# Reshaping a minibinder for a Burkholderiales heavy metal resistance protein

The starting design is a 90-residue minibinder with two helices: DERERRLRRLWREDSAVMPAKFGVALAQNRAAAIYIDLAAELDASPSSTEETKSSARRTFRATAASLQRRAAGLLRRQDRVRRRIRELRQ

Its target is a heavy metal resistance protein from Burkholderiales: MHPSILFTALLSGPILVTAPSAALAQHAAHHPSVAPERATPYAGMQGRDIKALSPQQVADLREGKGMSLALAAELNGFPGPSHVLELADALGLSAEQRARTQQLLEQMKAQARTLGAEVIAAEGRLDALFKEHRVSRDNLLAATLQVANAQGQLRAAHLEYHLSMSELLTARQIAVYNQLRGY

Folding the sequences together gives this model.
Amino acid sequence: MHPSILFTALLSGPILVTAPSAALAQHAAHHPSVAPERATPYAGMQGRDIKALSPQQVADLREGKGMSLALAAELNGFPGPSHVLELADALGLSAEQRARTQQLLEQMKAQARTLGAEVIAAEGRLDALFKEHRVSRDNLLAATLQVANAQGQLRAAHLEYHLSMSELLTARQIAVYNQLRGY
Amino acid sequence: DERERRLRRLWREDSAVMPAKFGVALAQNRAAAIYIDLAAELDASPSSTEETKSSARRTFRATAASLQRRAAGLLRRQDRVRRRIRELRQ
Repeated sequence: MHPSILFTALLSGPILVTAPSAALAQHAAHHPSVAPERATPYAGMQGRDIKALSPQQVADLREGKGMSLALAAELNGFPGPSHVLELADALGLSAEQRARTQQLLEQMKAQARTLGAEVIAAEGRLDALFKEHRVSRDNLLAATLQVANAQGQLRAAHLEYHLSMSELLTARQIAVYNQLRGY
Repeated sequence: DERERRLRRLWREDSAVMPAKFGVALAQNRAAAIYIDLAAELDASPSSTEETKSSARRTFRATAASLQRRAAGLLRRQDRVRRRIRELRQ
């Protein structure tokens, strides 16, 4: 019995034919008549308070806006409280379902604002390490993990309220929701 | 009826667990931020000792472990509540 024969067979996968960076080559067509040095993707962004966050991203985080964070739930059959409330009549929500949906929406917004502020603070701390030339290998890893944790918790907050909606709604109401939304 | 009262109670419990979970997550992030700043300050201080640095590290690790236990407990509680809601809805 030779396990090496099985190992060799597993390495004979399909030929990897990958298109080289065709997407990057397509961007070069925007302004052919001008010297290329002015067309850098980050020019002007150096004036931001937190270089990795646009002013719009900061505003959205502070306001607890969705920022596409719940698409994994919304587009896979897990309705969110905001659109459920908009469709309350068409879904035949009971008075208790309406009240609970409103409560979930308000809780979601409050949690998203708090956790959004944490994302801003974590990105600001990371930016400050570089801006103040205090970055080290050890503090860089710690600061980047804090950003990742804050982002993950914010995303989880949005997704959790879609799970709560799925426990509140009937299967029939969820099916009607998805049909009305075009999913 | 009795089934609907049980469902309302379970939804109220779920509504309490959700902010508690994210409150623990917030505390974890803030505890880490405080330790990162303290560790950097101690590393930069010529008068700090290895005993002081080790004490700060142990305190943070104890805090992190406590918060992780609370987070795990809240996750188990939420899973039980949601399982019971699903059972009552069939």

The binder's first helix lies along a mostly helical surface, with W11 against target R100 and L168, F22 against target L115, and I36 against target A142 and Q146. Binder R8, K21 and R30 pair with target glutamates, while arginines on the second helix gather around target E167. Residues numbered above 90 belong to the target, and the rest to the binder unless stated. All structures and binding effects here are computational predictions, not experimental measurements.

1. What is the predicted consequence of D14N, V17I, P19Q and D43H for target engagement? Probably much stronger engagement. D43 has no steady partner, whereas H43 rests against the target loop at R134 and S136 and hydrogen-bonds to the V135 backbone. Q19 gains a hydrogen bond to Q111, and removing proline may also steady the helix. N14 only grazes the target, and position 17 stays unengaged. The pose shifts, and no single replacement can take the credit. This variant becomes the working design.

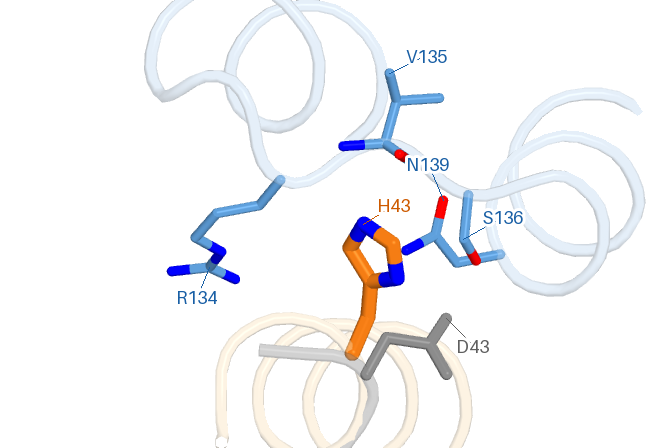
D43H near target R134, V135, S136 and N139, with the old binder laid onto the new pose, the old side chain gray, the new one orange and target residues blue. Dashes in these pictures mark polar contacts in a single prediction; the text follows the consensus of the predictions, so the two can differ.

2. Tighter or looser binding after W11Y, R12D and R30K? Tighter, the prediction says. W11 by now leans only on L168, while Y11 adds contact with R100 and a hydrogen bond to the E167 backbone. D12 forms a salt bridge with R100, plausibly turning repulsion between two arginines into attraction. Position 30 has no lasting contact before or after. All three replacements join the working design.

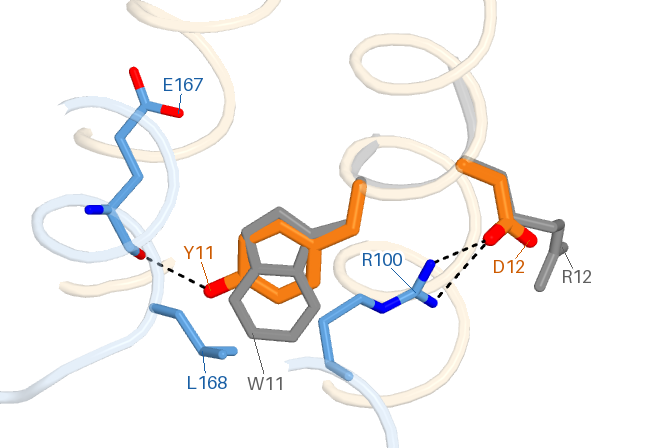
W11Y and R12D beside target R100, E167 and L168.

3. Does the variant with R8L, N14L, Q78L and I85R still hold onto the target as well as before? No, it is predicted to hold on far less well, and has no reliable pose. Leucine can supply neither R8's salt bridge to E96 nor the hydrogen bond N14 now makes to S164, which may explain the loss. Q78 and I85 have only glancing contacts to give up. The working design stands.

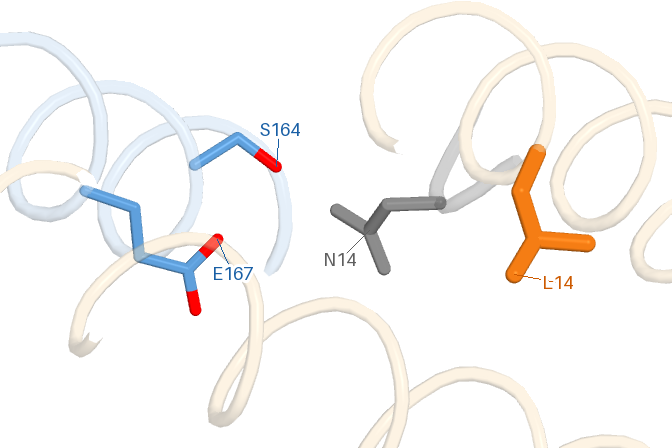
N14L laid onto the earlier pose, with target S164 and E167.

4. Do K21H, F22E, Y35F and E87R weaken the interaction between binder and target? Yes, they greatly weaken the modelled interaction. H21 loses lysine's salt bridge to E160. E22 still meets Q111 and T114 but leaves L115, whose nonpolar side chain probably suits a phenyl ring better than a charge. F35 keeps the contact with A142, and position 87 remains outside the interface. None of these replacements is kept.

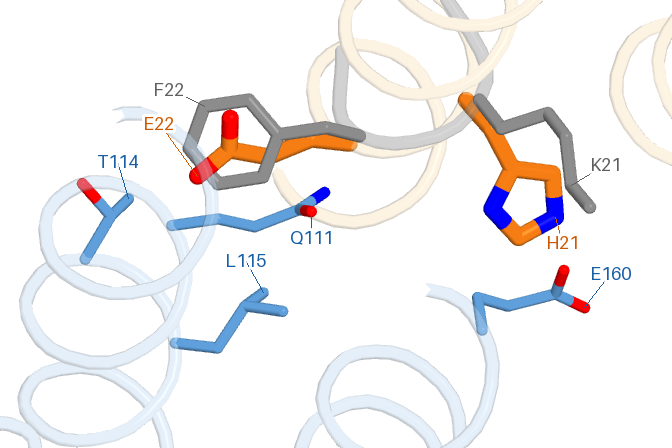
F22E and K21H with target Q111, T114, L115 and E160.

5. Do S15N, H43D, R57S and E87R make this binder stickier to the target? No, far less sticky in the prediction, with no dependable placement. H43D restores the aspartate that failed to engage the target loop, and R57S removes the charge that pairs with D138. Both could loosen this end of the interface, though an effect of replacing the lightly engaged S15 cannot be excluded. The working design is unchanged.

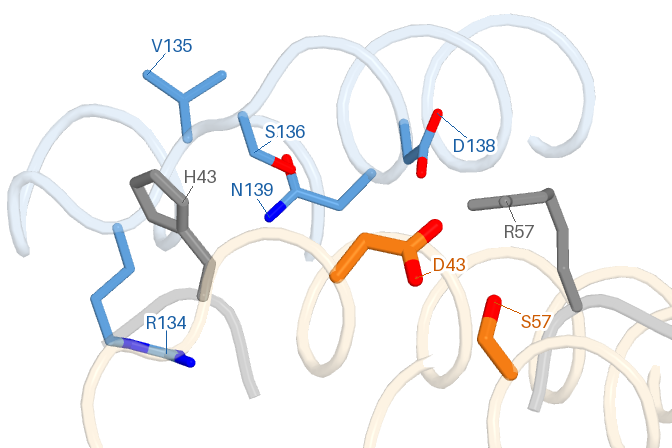
H43D and R57S laid onto the earlier pose, with target R134, V135, S136, D138 and N139.

6. With N14A, I36T and R89H, is binding tightened or loosened? Greatly loosened, by the look of the model. I36 nestles among R125, A142, A143 and Q146, but the smaller, more polar threonine keeps only A143. A14 gives up the hydrogen bond to S164, and H89 those to the backbone of E167 and L169. The binder shifts, and its salt bridges to E96 and R100 break. The variant is set aside.

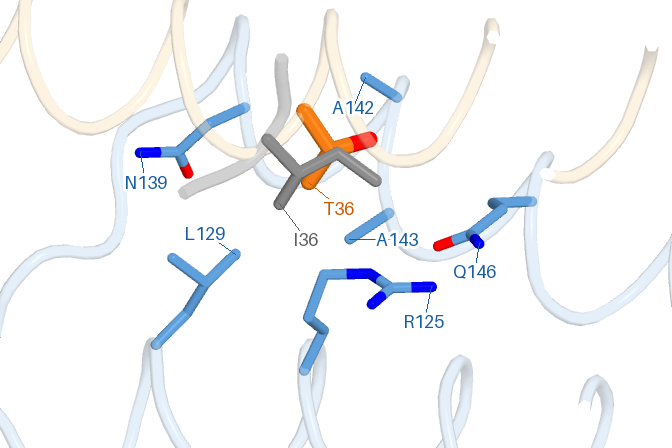
I36T among target R125, L129, N139, A142, A143 and Q146.

7. What should M18T, K21S, A25S and D37Y do to target engagement? Much weaker engagement is predicted. T18 trades methionine's packing against E160 and Y161 for a hydrogen bond to E160, probably poor compensation when S21 also forfeits the salt bridge there. S25 stays against Q153 without alanine's backbone hydrogen bond, and Y37 finds no steady partner. The working design stays as it is.

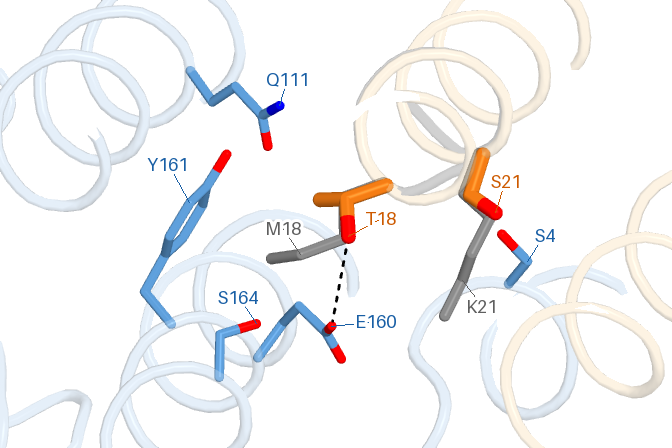
M18T and K21S with target residues S4, Q111, E160, Y161 and S164.

8. Is binding tighter or looser after Y11M, I36A, A40Y and I85Y? Far looser, as computed. M11 touches E96 and R100 but loses tyrosine's hold on L168 and the E167 backbone. A36 retains only A142, again suggesting that this site needs isoleucine's bulk. Y40 does add a hydrogen bond to R134, while Y85 merely brushes the target. Nothing is carried forward.

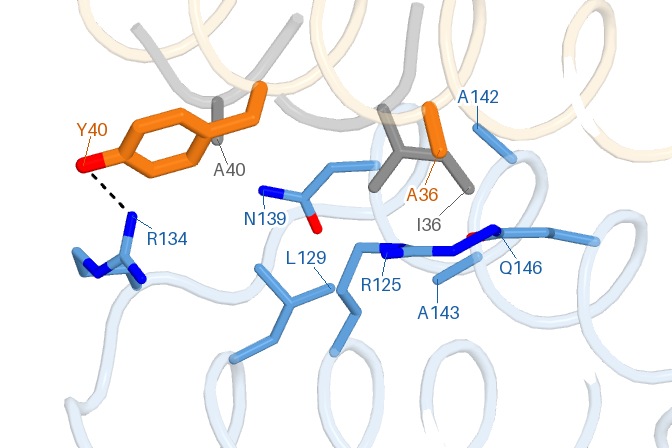
I36A and A40Y with target R125, R134, A142, A143 and Q146.

9. Does the variant with Y11F, L26V, A33G and Y35A hold the target as well as the working design? No, it is expected to hold on less well. F11 preserves the ring's packing but lacks the hydroxyl, and the hydrogen bond to E167 disappears. The shorter V26 loses T114, and A35 loses A142. A new bond from the G33 backbone to R125 apparently does not offset these losses, and the variant is dropped.

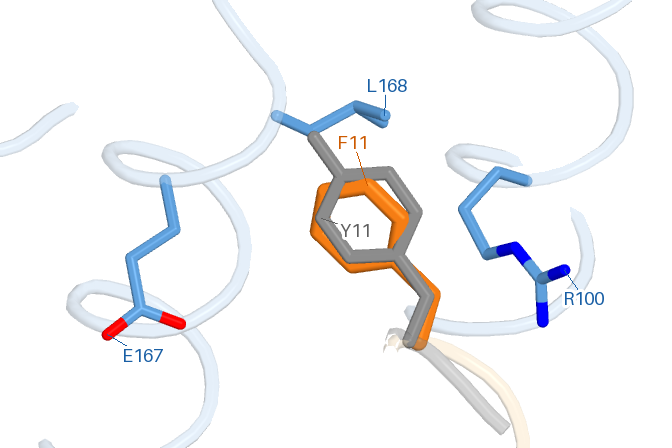
Y11F beside target R100, E167 and L168.

10. Do K21I, R57Y and R89Y weaken the interaction? Yes, the predicted interaction is far weaker. No trustworthy pose emerges, so the new contacts are unknown. The old side chains are all long and positive: K21 pairs with E160, R57 pairs with D138, and R89 bonds to the backbone of E167 and L169. Uncharged substitutes probably suit these sites poorly. The working design is retained.

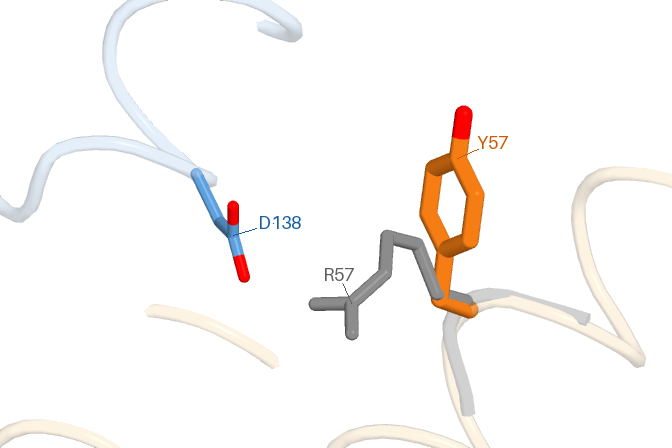
R57Y laid onto the earlier pose, with target D138.

11. Do A32T, Y35V and R89V make the binder stickier? No, it is modelled as much less sticky. T32 keeps alanine's contact with Q146 and also reaches the target's F7, but V35 loses A142. V89 only skims E167, with no side-chain donor to replace arginine's hydrogen bonds. Bonds from Y11 to E167 and from N29 to E118 vanish too. These replacements are discarded.

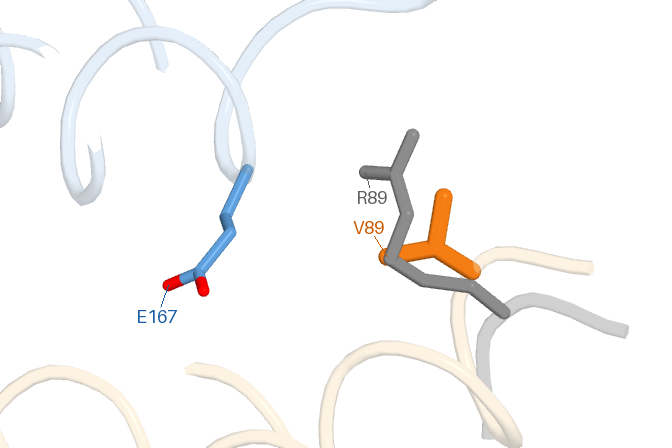
R89V near target E167, with the old binder laid onto the new pose.

12. With A32S, I36M and R89Y, is binding tightened or loosened? Sharply loosened, going by the prediction, and the placement is uncertain. A32 and I36 both sit against Q146 in the working design, where polar serine and flexible methionine may fit less snugly. R89's bonds to the target backbone are also at stake, so the cause cannot be isolated. The working design remains.

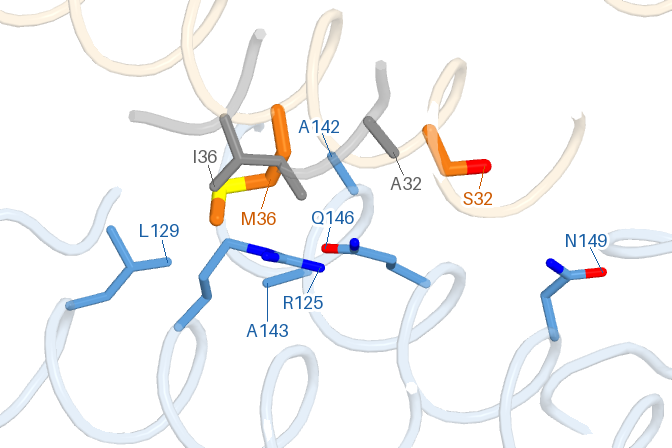
I36M and A32S with target R125, L129, A142, A143, Q146 and N149.

13. How are Y11W, K21N and A39S predicted to affect target engagement? Probably much weaker engagement, with no convincing pose. Tryptophan returns to a position where it previously made no hydrogen bond to E167, and neutral asparagine cannot reproduce K21's salt bridge to E160. These seem likelier causes than replacing A39, which hardly meets N139. The variant is not adopted.

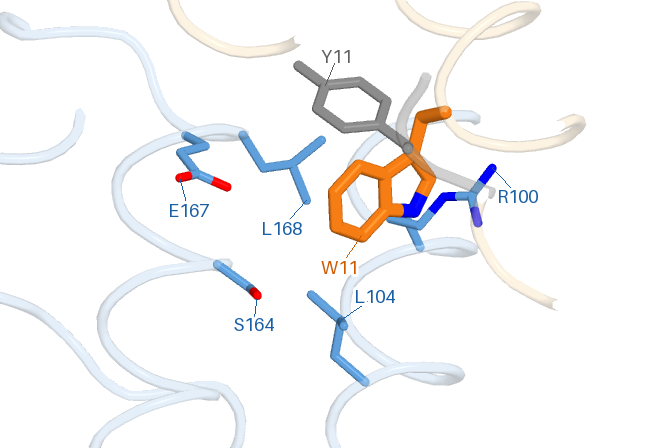
Y11W laid onto the earlier pose, with target R100, L104, S164, E167 and L168.

14. Tighter or looser binding after D12Q, A40D and H43Q? Much looser, according to the model. Q12 loses the salt bridge to R100, and Q43 keeps only a faint touch on S136 in place of histidine's packing and hydrogen bond along the loop. D40 turns alanine's contact with R134 into a salt bridge, but this apparently cannot compensate. The working design is kept.

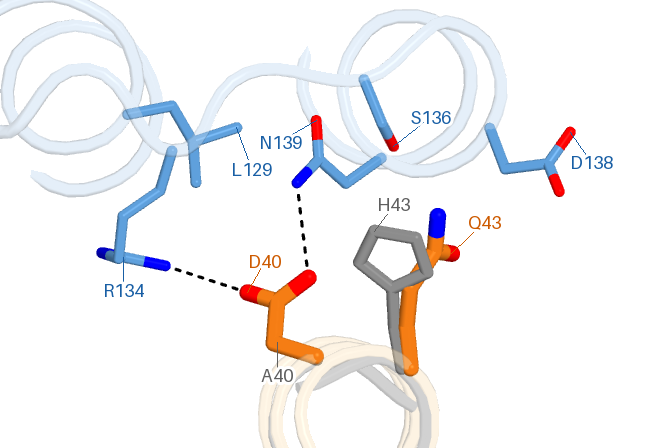
H43Q and A40D near target L129, R134, S136, D138 and N139, with the old binder laid onto the new pose.

15. Does the variant with R8Y, A32G and E41P still hold on as well as before? No, its predicted hold is far poorer, and its pose is unresolved. Tyrosine removes the charge that pairs with E96, and glycine removes the methyl group resting on Q146. E41 scarcely reaches R134, but proline there, like glycine at 32, could destabilize the first helix. None of the three is retained.

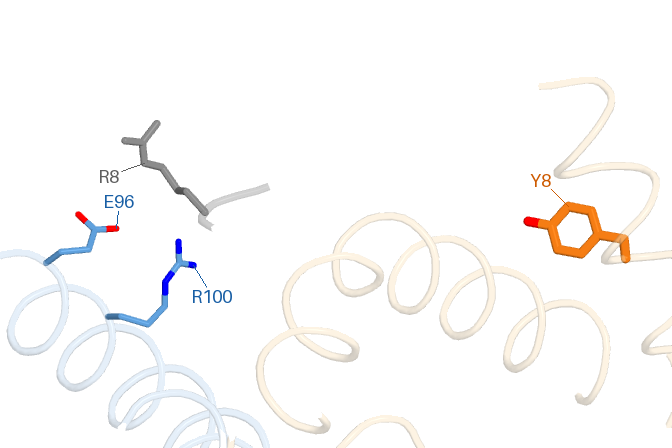
R8Y laid onto the earlier pose, with target E96 and R100.

The best design overall is variant 2, which carries D14N, V17I, P19Q, D43H, W11Y, R12D and R30K and is predicted to bind far better than the start.

Its sequence is: DERERRLRRLYDENSAIMQAKFGVALAQNKAAAIYIDLAAELHASPSSTEETKSSARRTFRATAASLQRRAAGLLRRQDRVRRRIRELRQ

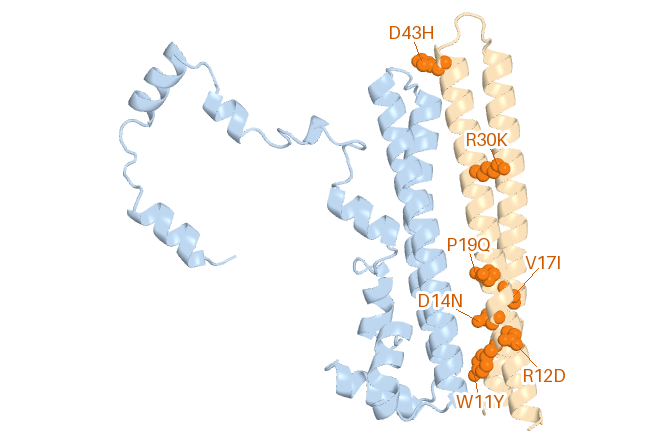
The whole final complex, with the target pale blue, the binder pale orange and side chains that differ from the start as orange spheres.

The predictions favor an unbroken first helix that lays nonpolar side chains along the target: M18 on Y161, F22 on L115, L26 on T114, and I36 among R125, A142, A143 and Q146, with an aromatic ring beside it at 35. Around these they favor complementary charges, positive at 8, 21, 57 and 82 for target E96, E160, D138 and E167, and negative at 12 for target R100. Y11, H43 and R89 hydrogen-bond to the target's backbone near the two ends of the interface, while the amides N14, Q19 and N29 meet polar side chains between them.

The predictions disfavor variants that strip those charges or hydrogen-bonding groups, swap I36 for a smaller or more flexible residue, put a charge at 22, or add glycine or proline to the first helix. Because every variant changes several residues, these preferences are inferences, best supported at K21, I36 and R89, where several different replacements each accompany a large predicted loss.